# Binding a CZB domain with a nanobody: mutations and their predicted effects

The target is the CZB domain-containing protein from Azonexaceae.

Target sequence: MALNSIDQAILAHHTWVVRFQTAIQGVNRESFNLASARDDTACALGRWLDTPASLALLGPDASQEIKVLHKTFHEIAGDLAEKINRQDALDELELLLGEFENLSGQLVQLLRLAKRRMP

Starting nanobody (the binder): EVQLVESGGGLVQPGGSLRLSCTASGMIFRINFMGWYRQAPGNQRELAATISSTGYTKYADSVKGRFTISRDKNTVYLQMNSLKPEDTAVYYCHLYDRREGKPPEHYWGQGTQVTVSS

Predicted structure:
């Protein structure tokens, strides 16, 4: 499946951040699907990153950098989802959320640079 | 088995500097934090600074701008500048080891005394 737009990828991944922020604050009692949170290959961005078109657009260095950050994003998302579902201690959740927000910012910045190459 | 080897600390005058280091032997597998908590007599242990394997850092408000945490693989360093008497405490190296599908593990060093006194 081709990536419809980099903006949609940015929004989708930012939505994960908002979902975790809301769950930790106790506003949303969402139960998270651990497999979907951890699986970077099932999302549209992950599928697009495996295409020759994305490699041609990004070049090998940027493609690899985005792939590594994206994979790490989903690993931390899975850990957050698991800890929220288990109602783990708030201080541990807050540390993991801070790391997740940091990674999300890095990923979004790289995606915005990639977007500038598309038009 | 994970073990933490600490070094640094000591007695210093106000305004002085110290550098702590801590090396973890035995490997954490996924997401981890390494850093220092400190405990003054009669107080609870509190976070001073921590850094994750991806470079995320968190500092107590009381040390921001004066302390800098950094990491080289399994070794973390805490540069403490502009030290004040209220920084006097035992500083414990801390490792938070997170493995998929398992409860988190917390590891603590033996503690390093830092004394800031004129």
């Amino acid at each position: 499946m081709a990536l419809n737009s980099i903006d949609q990828a940015i929004l989708a991944h930012h939505t994960w951040v908002v979902r975790f922020q809301t769950a930790i604050q106790g506003v949303n009692r969402e139960s998270f699907n651990l497999a979907s949170a951890r699986d970077d290959t099932a999302c549209a961005l992950g599928r697009w990153l495996d295409t020759p078109a994305s490699l041609a657009l990004l070049g090998p260095d940027a493609s690899q950098e985005i792939k590594v950050l994206h994979k790490t994003f989903h690993e931390i998302a899975g850990d957050l989802a698991e800890k929220i579902n288990r109602q783990d201690a708030l201080d541990e959740l807050e540390l993991l959320l801070g790391e997740f927000e940091n990674l999300s910012g890095q990923l979004v910045q790289l995606l915005r640079l990639a977007k500038r190459r598309m038009p | 088995e994970v073990q933490l080897v600490e070094s640094g600390g000591g007695l210093v005058q106000p305004g002085g500097s110290l550098r702590l280091s801590c090396t973890a032997s035995g490997m954490i597998f996924r997401i981890n934090f390494m850093g220092w908590y400190r405990q003054a007599p009669g107080n609870q242990r509190e976070l001073a600074a921590t850094i994750s394997s991806t470079g995320y850092t968190k500092y107590a408000d009381s040390v921001k701008g004066r302390f800098t945490i950094s990491r080289d693989k399994n070794t973390v360093y805490l540069q403490m500048n502009s030290l004040k008497p209220e920084d006097t405490a035992v500083y414990y190296c801390h490792l938070y080891d997170r493995r998929e599908g398992k409860p988190p593990e917390h590891y603590w060093g033996q503690g390093t005394q830092v004394t800031v006194s004129s």

Both the structures and the effects described here were computed from models and interface scores; none was measured in an experiment. Residues are numbered sequentially along each chain as shown.

1. I'm worried that F33L and Y96F, made together in the starting nanobody, might wreck binding. Should I be? The starting design is the first baseline, meaning the best design so far. In it, the binder's F33, in the first binding loop (CDR1), lies against target L95, L96 and E99. Its Y96, in CDR3, hydrogen-bonds to target K83 and rests on E92. Yes, binding is predicted to worsen, and by a large margin, so the baseline stays. The model no longer settles on a trustworthy arrangement, so there are no new contacts to read. Phenylalanine lacks tyrosine's hydroxyl and cannot replace its hydrogen bond, which may contribute, but the pair does not show which mutation does the harm.

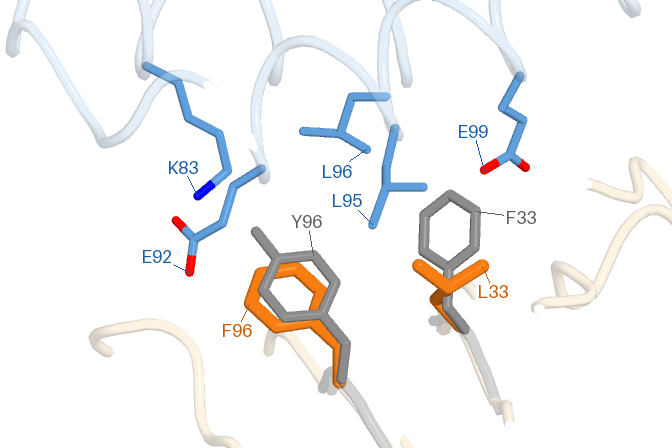
Close-up of F33L and Y96F laid onto the earlier design's pose, with the old side chains gray, the new ones orange and target residues K83, E92, L95, L96 and E99 blue. Throughout, dashed lines are the polar contacts of just the one model drawn; the text follows the consensus of the predictions, so the two can differ.

2. Classify the effect of Y56E with G101D on interface affinity: enhancing, neutral, or detrimental? Binder Y56, in CDR2, covers target G98, E99 and N102, while G101, in CDR3, only just reaches target E82. Detrimental, in the prediction, and strongly so; the baseline is unchanged. Neither new residue can be placed with confidence. Both mutations bring negative charge towards a target surface that already carries E99 and E82, so repulsion is a plausible cause, though the trial cannot divide the blame between them.

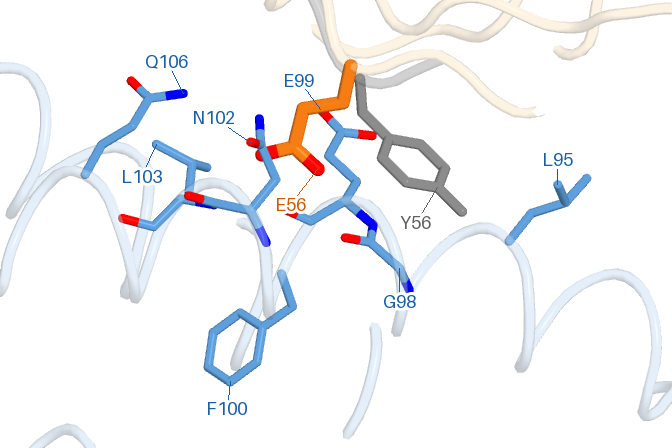
Close-up of Y56E laid onto the earlier design's pose, with target residues including G98, E99, N102 and L103.

3. Are Y56N and Y96K together predicted to bring about stronger binding than that of the baseline? Here the same Y56, over target G98, E99 and N102, becomes a small polar residue, and Y96, which bonds to K83 and rests on E92, becomes a positively charged one. No, binding is expected to weaken greatly, and the baseline stands. The predicted complex loses its definition, leaving no reliable contacts for N56 or K96. Both mutations remove an aromatic ring from the interface, which may be part of the cost, but their separate effects remain unknown.

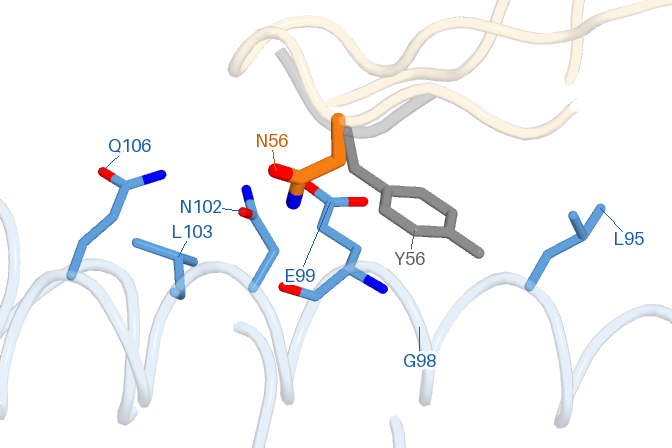
Close-up of Y56N laid onto the earlier design's pose, with target residues including G98, E99 and N102.

4. I'm worried that Y56L might wreck binding. Should I be? This time the mutation stands alone, so whatever happens belongs to position 56. The tyrosine being replaced lies across target G98, E99 and N102. Yes, a large loss of binding is predicted, and Y56 stays in the baseline. The model finds no dependable placement for L56. Leucine is greasy enough to bury, but it has neither an aromatic ring nor a hydroxyl. The likely inference is that hydrophobicity alone does not do tyrosine's job beside the polar E99 and N102.

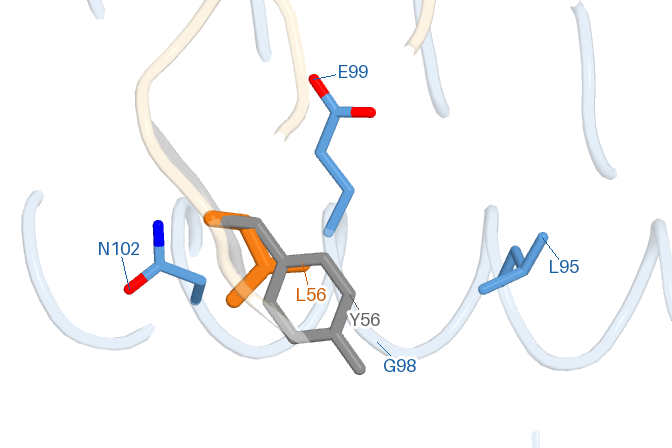
Close-up of Y56L laid onto the earlier design's pose, with target residues L95, G98, E99 and N102.

5. Classify the effect of T54S on interface affinity: enhancing, neutral, or detrimental? Binder T54, in CDR2, hydrogen-bonds to target E99 and also rests against it. Serine keeps the hydroxyl but drops a methyl group. Enhancing, according to the prediction, and T54S is carried forward into a new baseline. S54 hydrogen-bonds to both E99 and N102, and its backbone bonds to Q106. The whole binder shifts: R30 gains a hydrogen bond to T72, and I31 now lies against T72 and E75. In exchange, Y96 loses its bond to K83 and R98 its salt bridge with E82. The smaller side chain may let the loop sit better here.

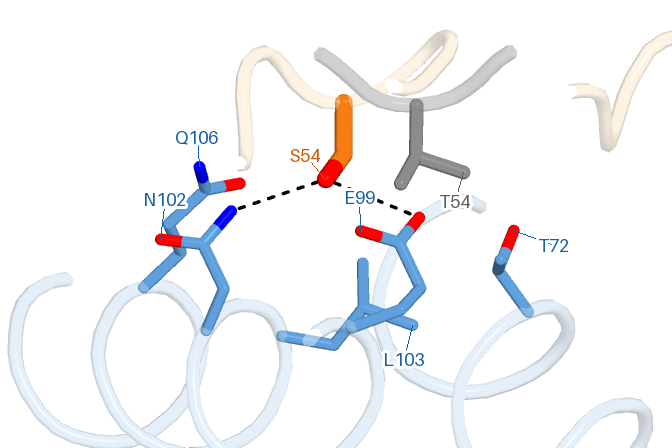
Close-up of T54S, with target residues T72, E99, N102, L103 and Q106.

6. Are F33I and R98H, added to the new baseline, predicted to bring about stronger binding? Binder F33 still lies against target L95, L96 and E99. R98, in CDR3, forms a salt bridge with target D79, although the like-charged R38 of the target is close by. No, binding is predicted to weaken severely, and the baseline is kept. Neither I33 nor H98 ends up in a position the model can vouch for. Histidine is shorter than arginine and usually carries less positive charge, so a poorer partnership with D79 is a reasonable suspicion. The change at F33 could matter just as much.

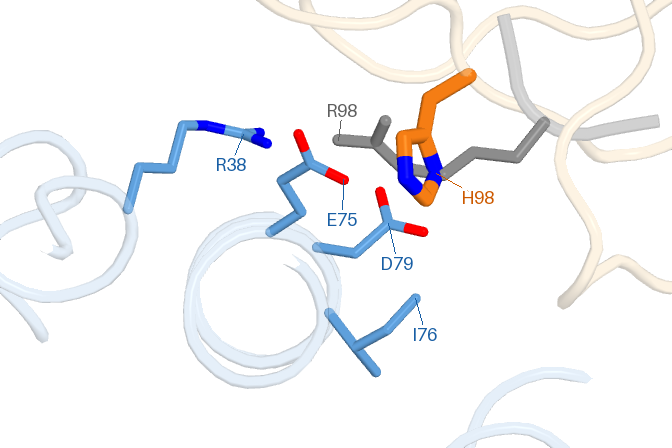
Close-up of R98H laid onto the earlier design's pose, with target residues R38, E75, I76 and D79.

7. I'm worried that T50Q and Y56K might wreck binding. Should I be? Binder T50, in CDR2, only grazes target L95, whereas Y56 covers G98, E99 and N102. Yes, binding is predicted to worsen, clearly though not drastically, and neither mutation is kept. The complex can still be modelled, in a shifted position. Q50 now lies against L95, but K56 keeps only G98. Elsewhere, R30 loses both its hydrogen bond to T72 and its salt bridge with E75, while the backbone of G101 gains a bond to E75. The lost contacts around Y56 and R30 probably outweigh the gains, though the two mutations cannot be separated.

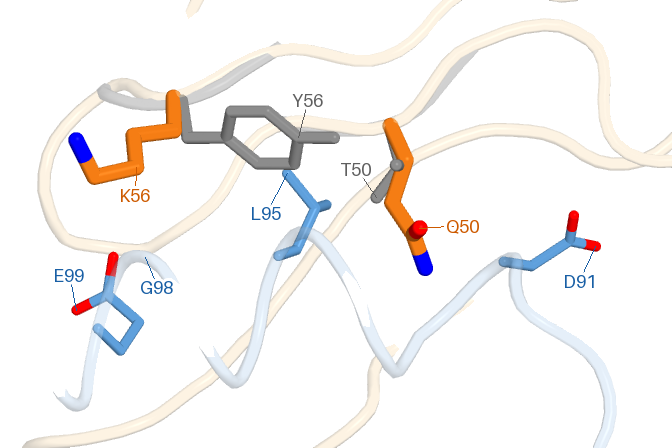
Close-up of T50Q and Y56K, with the old binder laid onto the new pose and target residues D91, L95, G98 and E99.

8. Classify the effect of K102G on interface affinity: enhancing, neutral, or detrimental? Binder K102 sits in CDR3 and has no steady contact with the target. Detrimental, by a wide margin in the prediction, so K102 remains in the baseline. G102 touches nothing either, yet contacts change elsewhere. I31 reaches E99, L47 reaches D91 and T50 reaches L95, while R30 loses its links to T72 and E75, and I31 leaves T72. Losing the salt bridge between R30 and E75 may hurt, but the contacts do not really account for so large a drop.

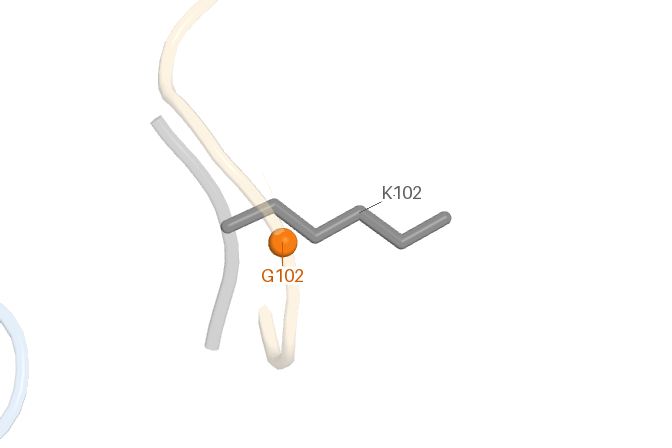
Close-up of K102G, with the old binder laid onto the new pose and no target residue close enough to be drawn.

9. Are S52Q and R98L together predicted to bring about stronger binding than that of the baseline? Binder S52, in CDR2, hydrogen-bonds to target E99, and R98 holds its salt bridge with D79. No, much weaker binding is predicted, and the baseline does not change. Both replacements are left without a credible position against the target. Leucine has no charge, so it cannot form a salt bridge with D79. That offers one likely reason, but the longer side chain at position 52 may be equally responsible.

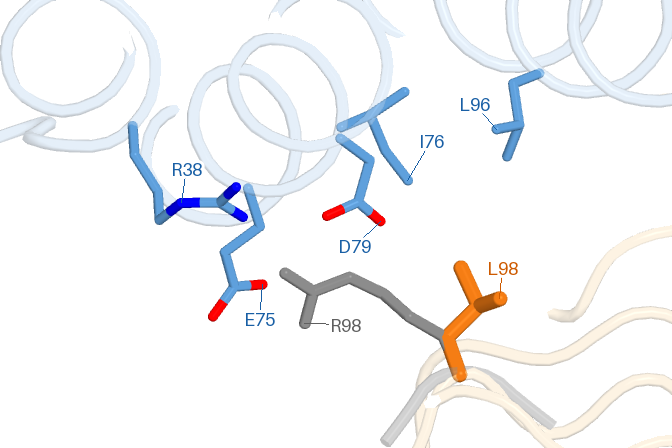
Close-up of R98L laid onto the earlier design's pose, with target residues R38, E75, I76, D79 and L96.

10. I'm worried that S54M and Y96L might wreck binding. Should I be? Binder S54 hydrogen-bonds to target E99 and N102, with a further backbone bond to Q106. Y96 now hydrogen-bonds to E92 and rests on it. Yes, binding is predicted to worsen greatly, and the baseline is retained. The model cannot fix how this variant would dock. Methionine and leucine are both hydrophobic and cannot supply the side-chain hydrogen bonds of the residues they replace, a probable handicap beside such polar partners. Which loss weighs more is not shown.

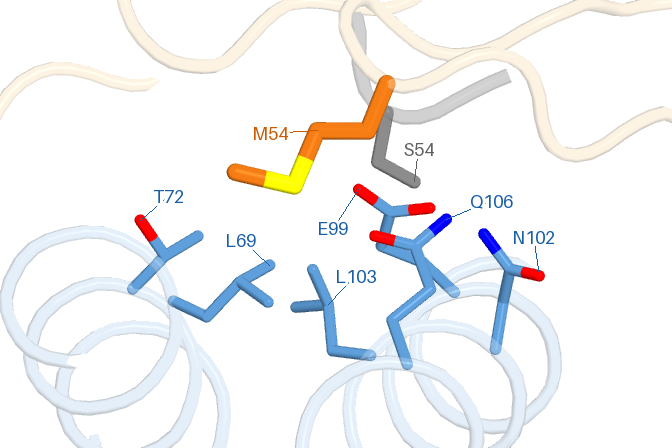
Close-up of S54M laid onto the earlier design's pose, with target residues including E99, N102, L103 and Q106.

11. Classify the effect of F33Y with R98G on interface affinity: enhancing, neutral, or detrimental? Binder F33 contacts target L95, L96 and E99; R98 pairs with D79. Detrimental, and heavily so in the prediction, which leaves the baseline in place. No firm contacts can be assigned to Y33 or G98. Glycine has no side chain with which to reach D79, so the missing charge pair is a likely contributor. Tyrosine keeps the aromatic ring at position 33, but its own effect is hidden by the second mutation.

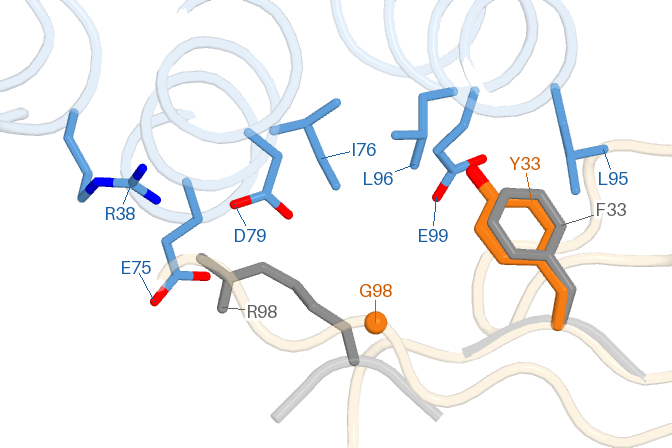
Close-up of F33Y and R98G laid onto the earlier design's pose, with target residues including R38, D79, L95, L96 and E99.

12. Are S54T and Y56Q predicted to bring about stronger binding than that of the baseline? The first restores the threonine of the starting design, where serine now bonds to target E99 and N102. The second replaces the tyrosine over G98, E99 and N102. No, binding is predicted to fall sharply, and both S54 and Y56 stay. The variant has no well-defined docked arrangement. Glutamine can form hydrogen bonds but has no aromatic ring, which may be why it fails to stand in for tyrosine. The return to threonine may add to the loss.

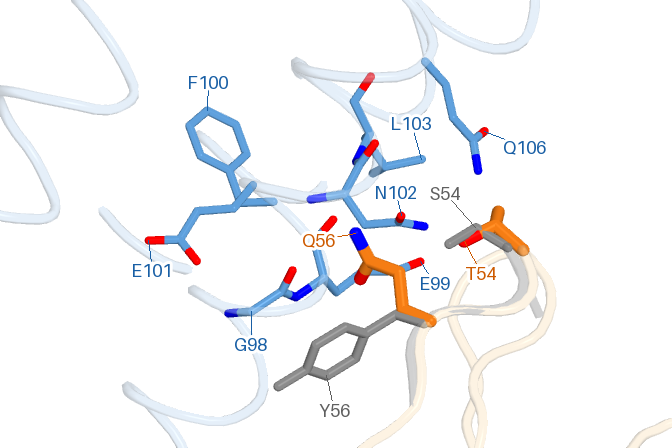
Close-up of S54T and Y56Q laid onto the earlier design's pose, with target residues including G98, E99, N102 and Q106.

13. I'm worried that D97A and K102G might wreck binding. Should I be? Both binder residues lie in CDR3, and neither has a steady contact with the target. No, the pair should enhance it: binding is predicted to improve, and both mutations enter the baseline. A97 and G102 make no steady contacts themselves. Around them, R30 now rests on E75, N32 on I76 and T50 on L95, while I31 gives up T72, E75 and I76. K102G alone was predicted to be strongly unfavorable in an earlier trial, so its partner seems to matter. Removing a negative charge near an acid-rich target may help, but D97A is never isolated and the contacts do not settle it.

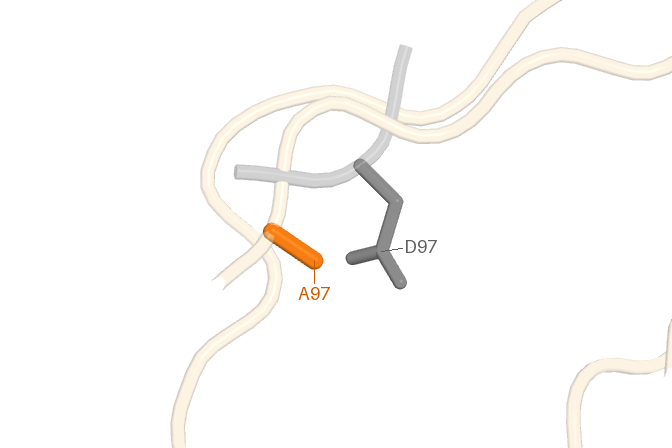
Close-up of D97A, with no target residue close enough to be drawn.

14. Classify the effect of S53N with S54G on interface affinity: enhancing, neutral, or detrimental? In the new baseline, binder S53 is only marginally near target T72 and E99. S54 does much more: its side chain bonds to E99 and N102, its backbone bonds to N102 and Q106, and it lies against L103. Detrimental, with a large predicted loss, so both serines remain. The new residues have no reliable placement. Glycine lacks the hydroxyl needed for the side-chain bonds, a likely part of the problem, although S53N may contribute.

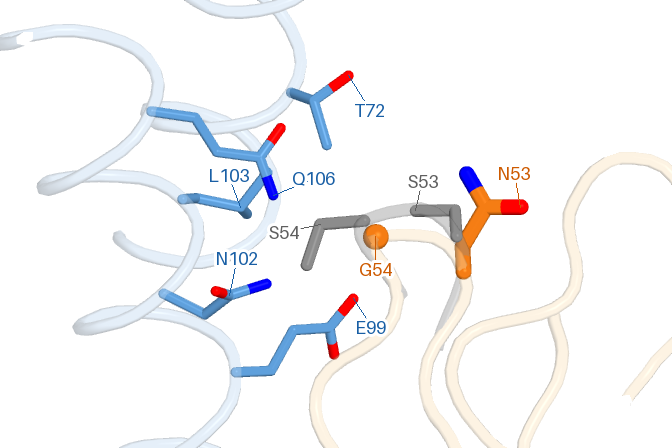
Close-up of S53N and S54G, with target residues T72, E99, N102, L103 and Q106.

15. Are G55F and Y56H predicted to bring about stronger binding than that of the baseline? Binder G55, in CDR2, comes just within reach of target N102, and its neighbor Y56 covers G98, E99 and N102. No, binding is predicted to weaken greatly, and the baseline holds. Yet H56 keeps contact with all three of tyrosine's partners, while F55 finds no steady partner at all. A bulky hydrophobic side chain with nothing to rest on may be a burden, but the modelled contacts do not explain the size of the loss.

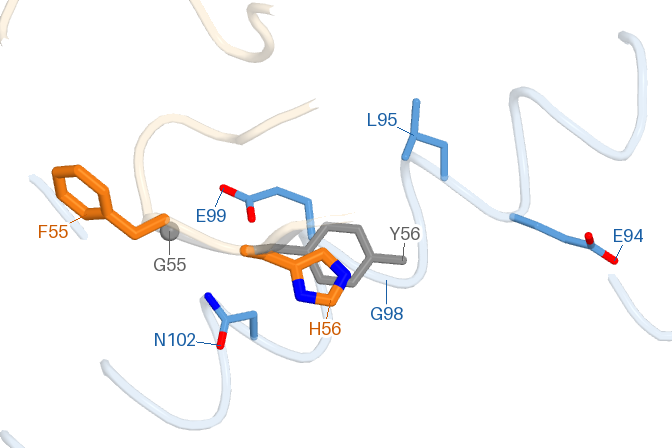
Close-up of G55F and Y56H, with target residues E94, L95, G98, E99 and N102.

16. I'm worried that S52K might wreck binding. Should I be? Binder S52 hydrogen-bonds to target E99 and rests against it, and a positive charge might look welcome beside that glutamate. Yes, binding is predicted to worsen markedly, and S52 is kept. With only one mutation, the loss belongs to this position. K52 has no dependable pose. Lysine is much longer than serine, so the likely inference is that its size costs more at this spot than its charge can repay.

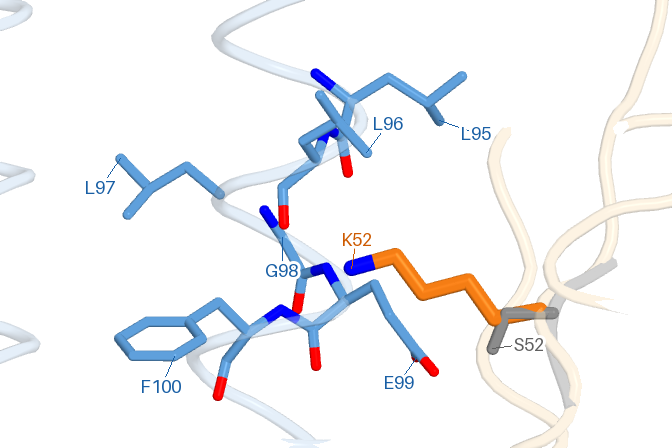
Close-up of S52K laid onto the earlier design's pose, with target residues including L95, L96, G98 and E99.

17. Classify the effect of R30Q with S53Y on interface affinity: enhancing, neutral, or detrimental? Binder R30, in CDR1, rests on target E75 and forms a salt bridge with it; S53 scarcely meets T72 and E99. Detrimental, to a clear but not extreme degree in the prediction, and the baseline is unchanged. Q30 hydrogen-bonds to T72, and Y53 lies against T72 and L103. However, Y96 loses its hydrogen bond to D79 and its contact with L96, and R98 moves off E75. Glutamine is uncharged and cannot replace the salt bridge, which probably costs more than the new contacts return.

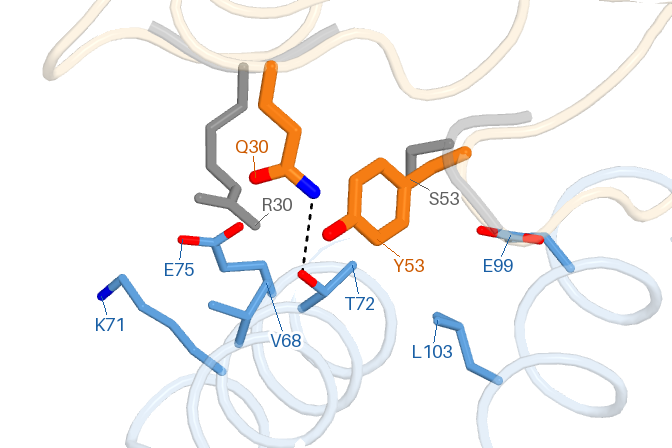
Close-up of R30Q and S53Y, with target residues including T72, E75, E99 and L103.

18. Is R30Y predicted to bring about stronger binding than that of the baseline? Again the arginine paired with target E75 is replaced, this time alone. No, binding is predicted to weaken severely, and R30 stays. Y30 is not idle: it lies against T72 and I76 and hydrogen-bonds to E99. But N32 loses I76, Y96 loses its bond to D79, and R98 loses its contact with E75. Tyrosine brings no positive charge to answer E75, so the missing salt bridge is the likely weakness.

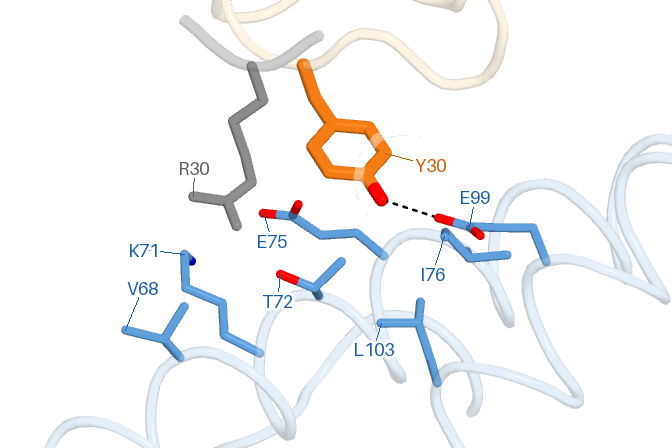
Close-up of R30Y, with target residues including T72, E75, I76 and E99.

19. I'm worried that S52N might wreck binding. Should I be? Asparagine is a modest change from serine: still polar, still uncharged, only somewhat larger. The serine bonds to target E99. Yes, binding is predicted to worsen greatly, and the baseline is kept. The binder shifts, and N52 comes only loosely near L69, L103 and Q106. S54 suffers too, losing its side-chain bond to E99, its backbone bond to N102 and its contact with L103. Even this small increase in size may be too much at position 52.

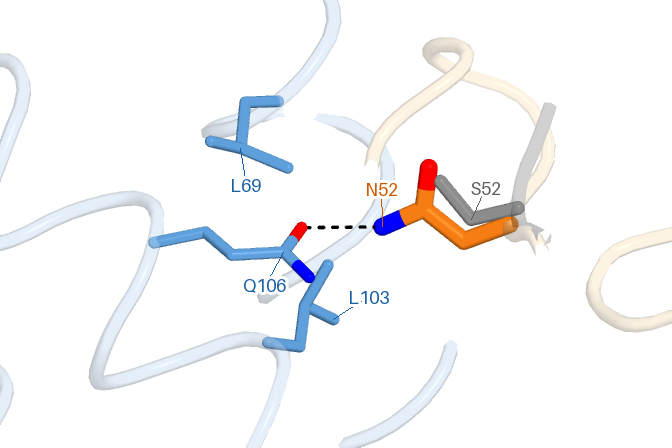
Close-up of S52N, with the old binder laid onto the new pose and target residues L69, L103 and Q106.

The best design overall is the baseline set in trial 13. It carries T54S, D97A and K102G, and is predicted to bind far better than the starting nanobody.

Final nanobody: EVQLVESGGGLVQPGGSLRLSCTASGMIFRINFMGWYRQAPGNQRELAATISSSGYTKYADSVKGRFTISRDKNTVYLQMNSLKPEDTAVYYCHLYARREGGPPEHYWGQGTQVTVSS

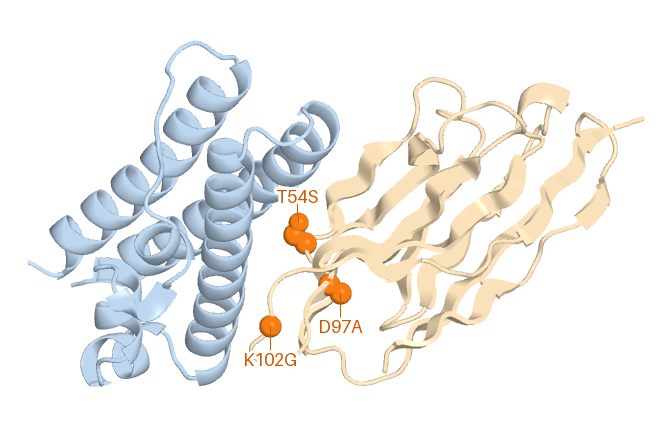
The whole final complex, with the target pale blue, the binder pale orange and the side chains that differ from the start shown as orange spheres.

What does this target want from a binder? The predictions favor small hydroxyl side chains at positions 52 and 54, facing target E99 and N102. At 52, serine outdoes lysine and asparagine in single mutations. At 54, serine improves on threonine, while methionine and glycine appear only in losing pairs. Position 56 favors tyrosine over G98, E99 and N102: leucine alone fares far worse in the predictions, and every other replacement tried there loses in company.

Positive charge suits position 30, where arginine pairs with target E75; tyrosine alone is a poor substitute. Arginine at 98, near D79 and E75, also looks worth keeping, as do phenylalanine at 33 against L95 and tyrosine at 96, but these three were only ever changed within pairs, so the evidence is less direct.

What the predictions advise against is bulk at 52, loss of the aromatic ring at 56 and loss of the positive charge at 30. Added acids near the target's glutamates are also a doubtful choice. Finally, residues without contacts still count: K102G is predicted to hurt alone but to help alongside D97A, so such positions are best judged in combination.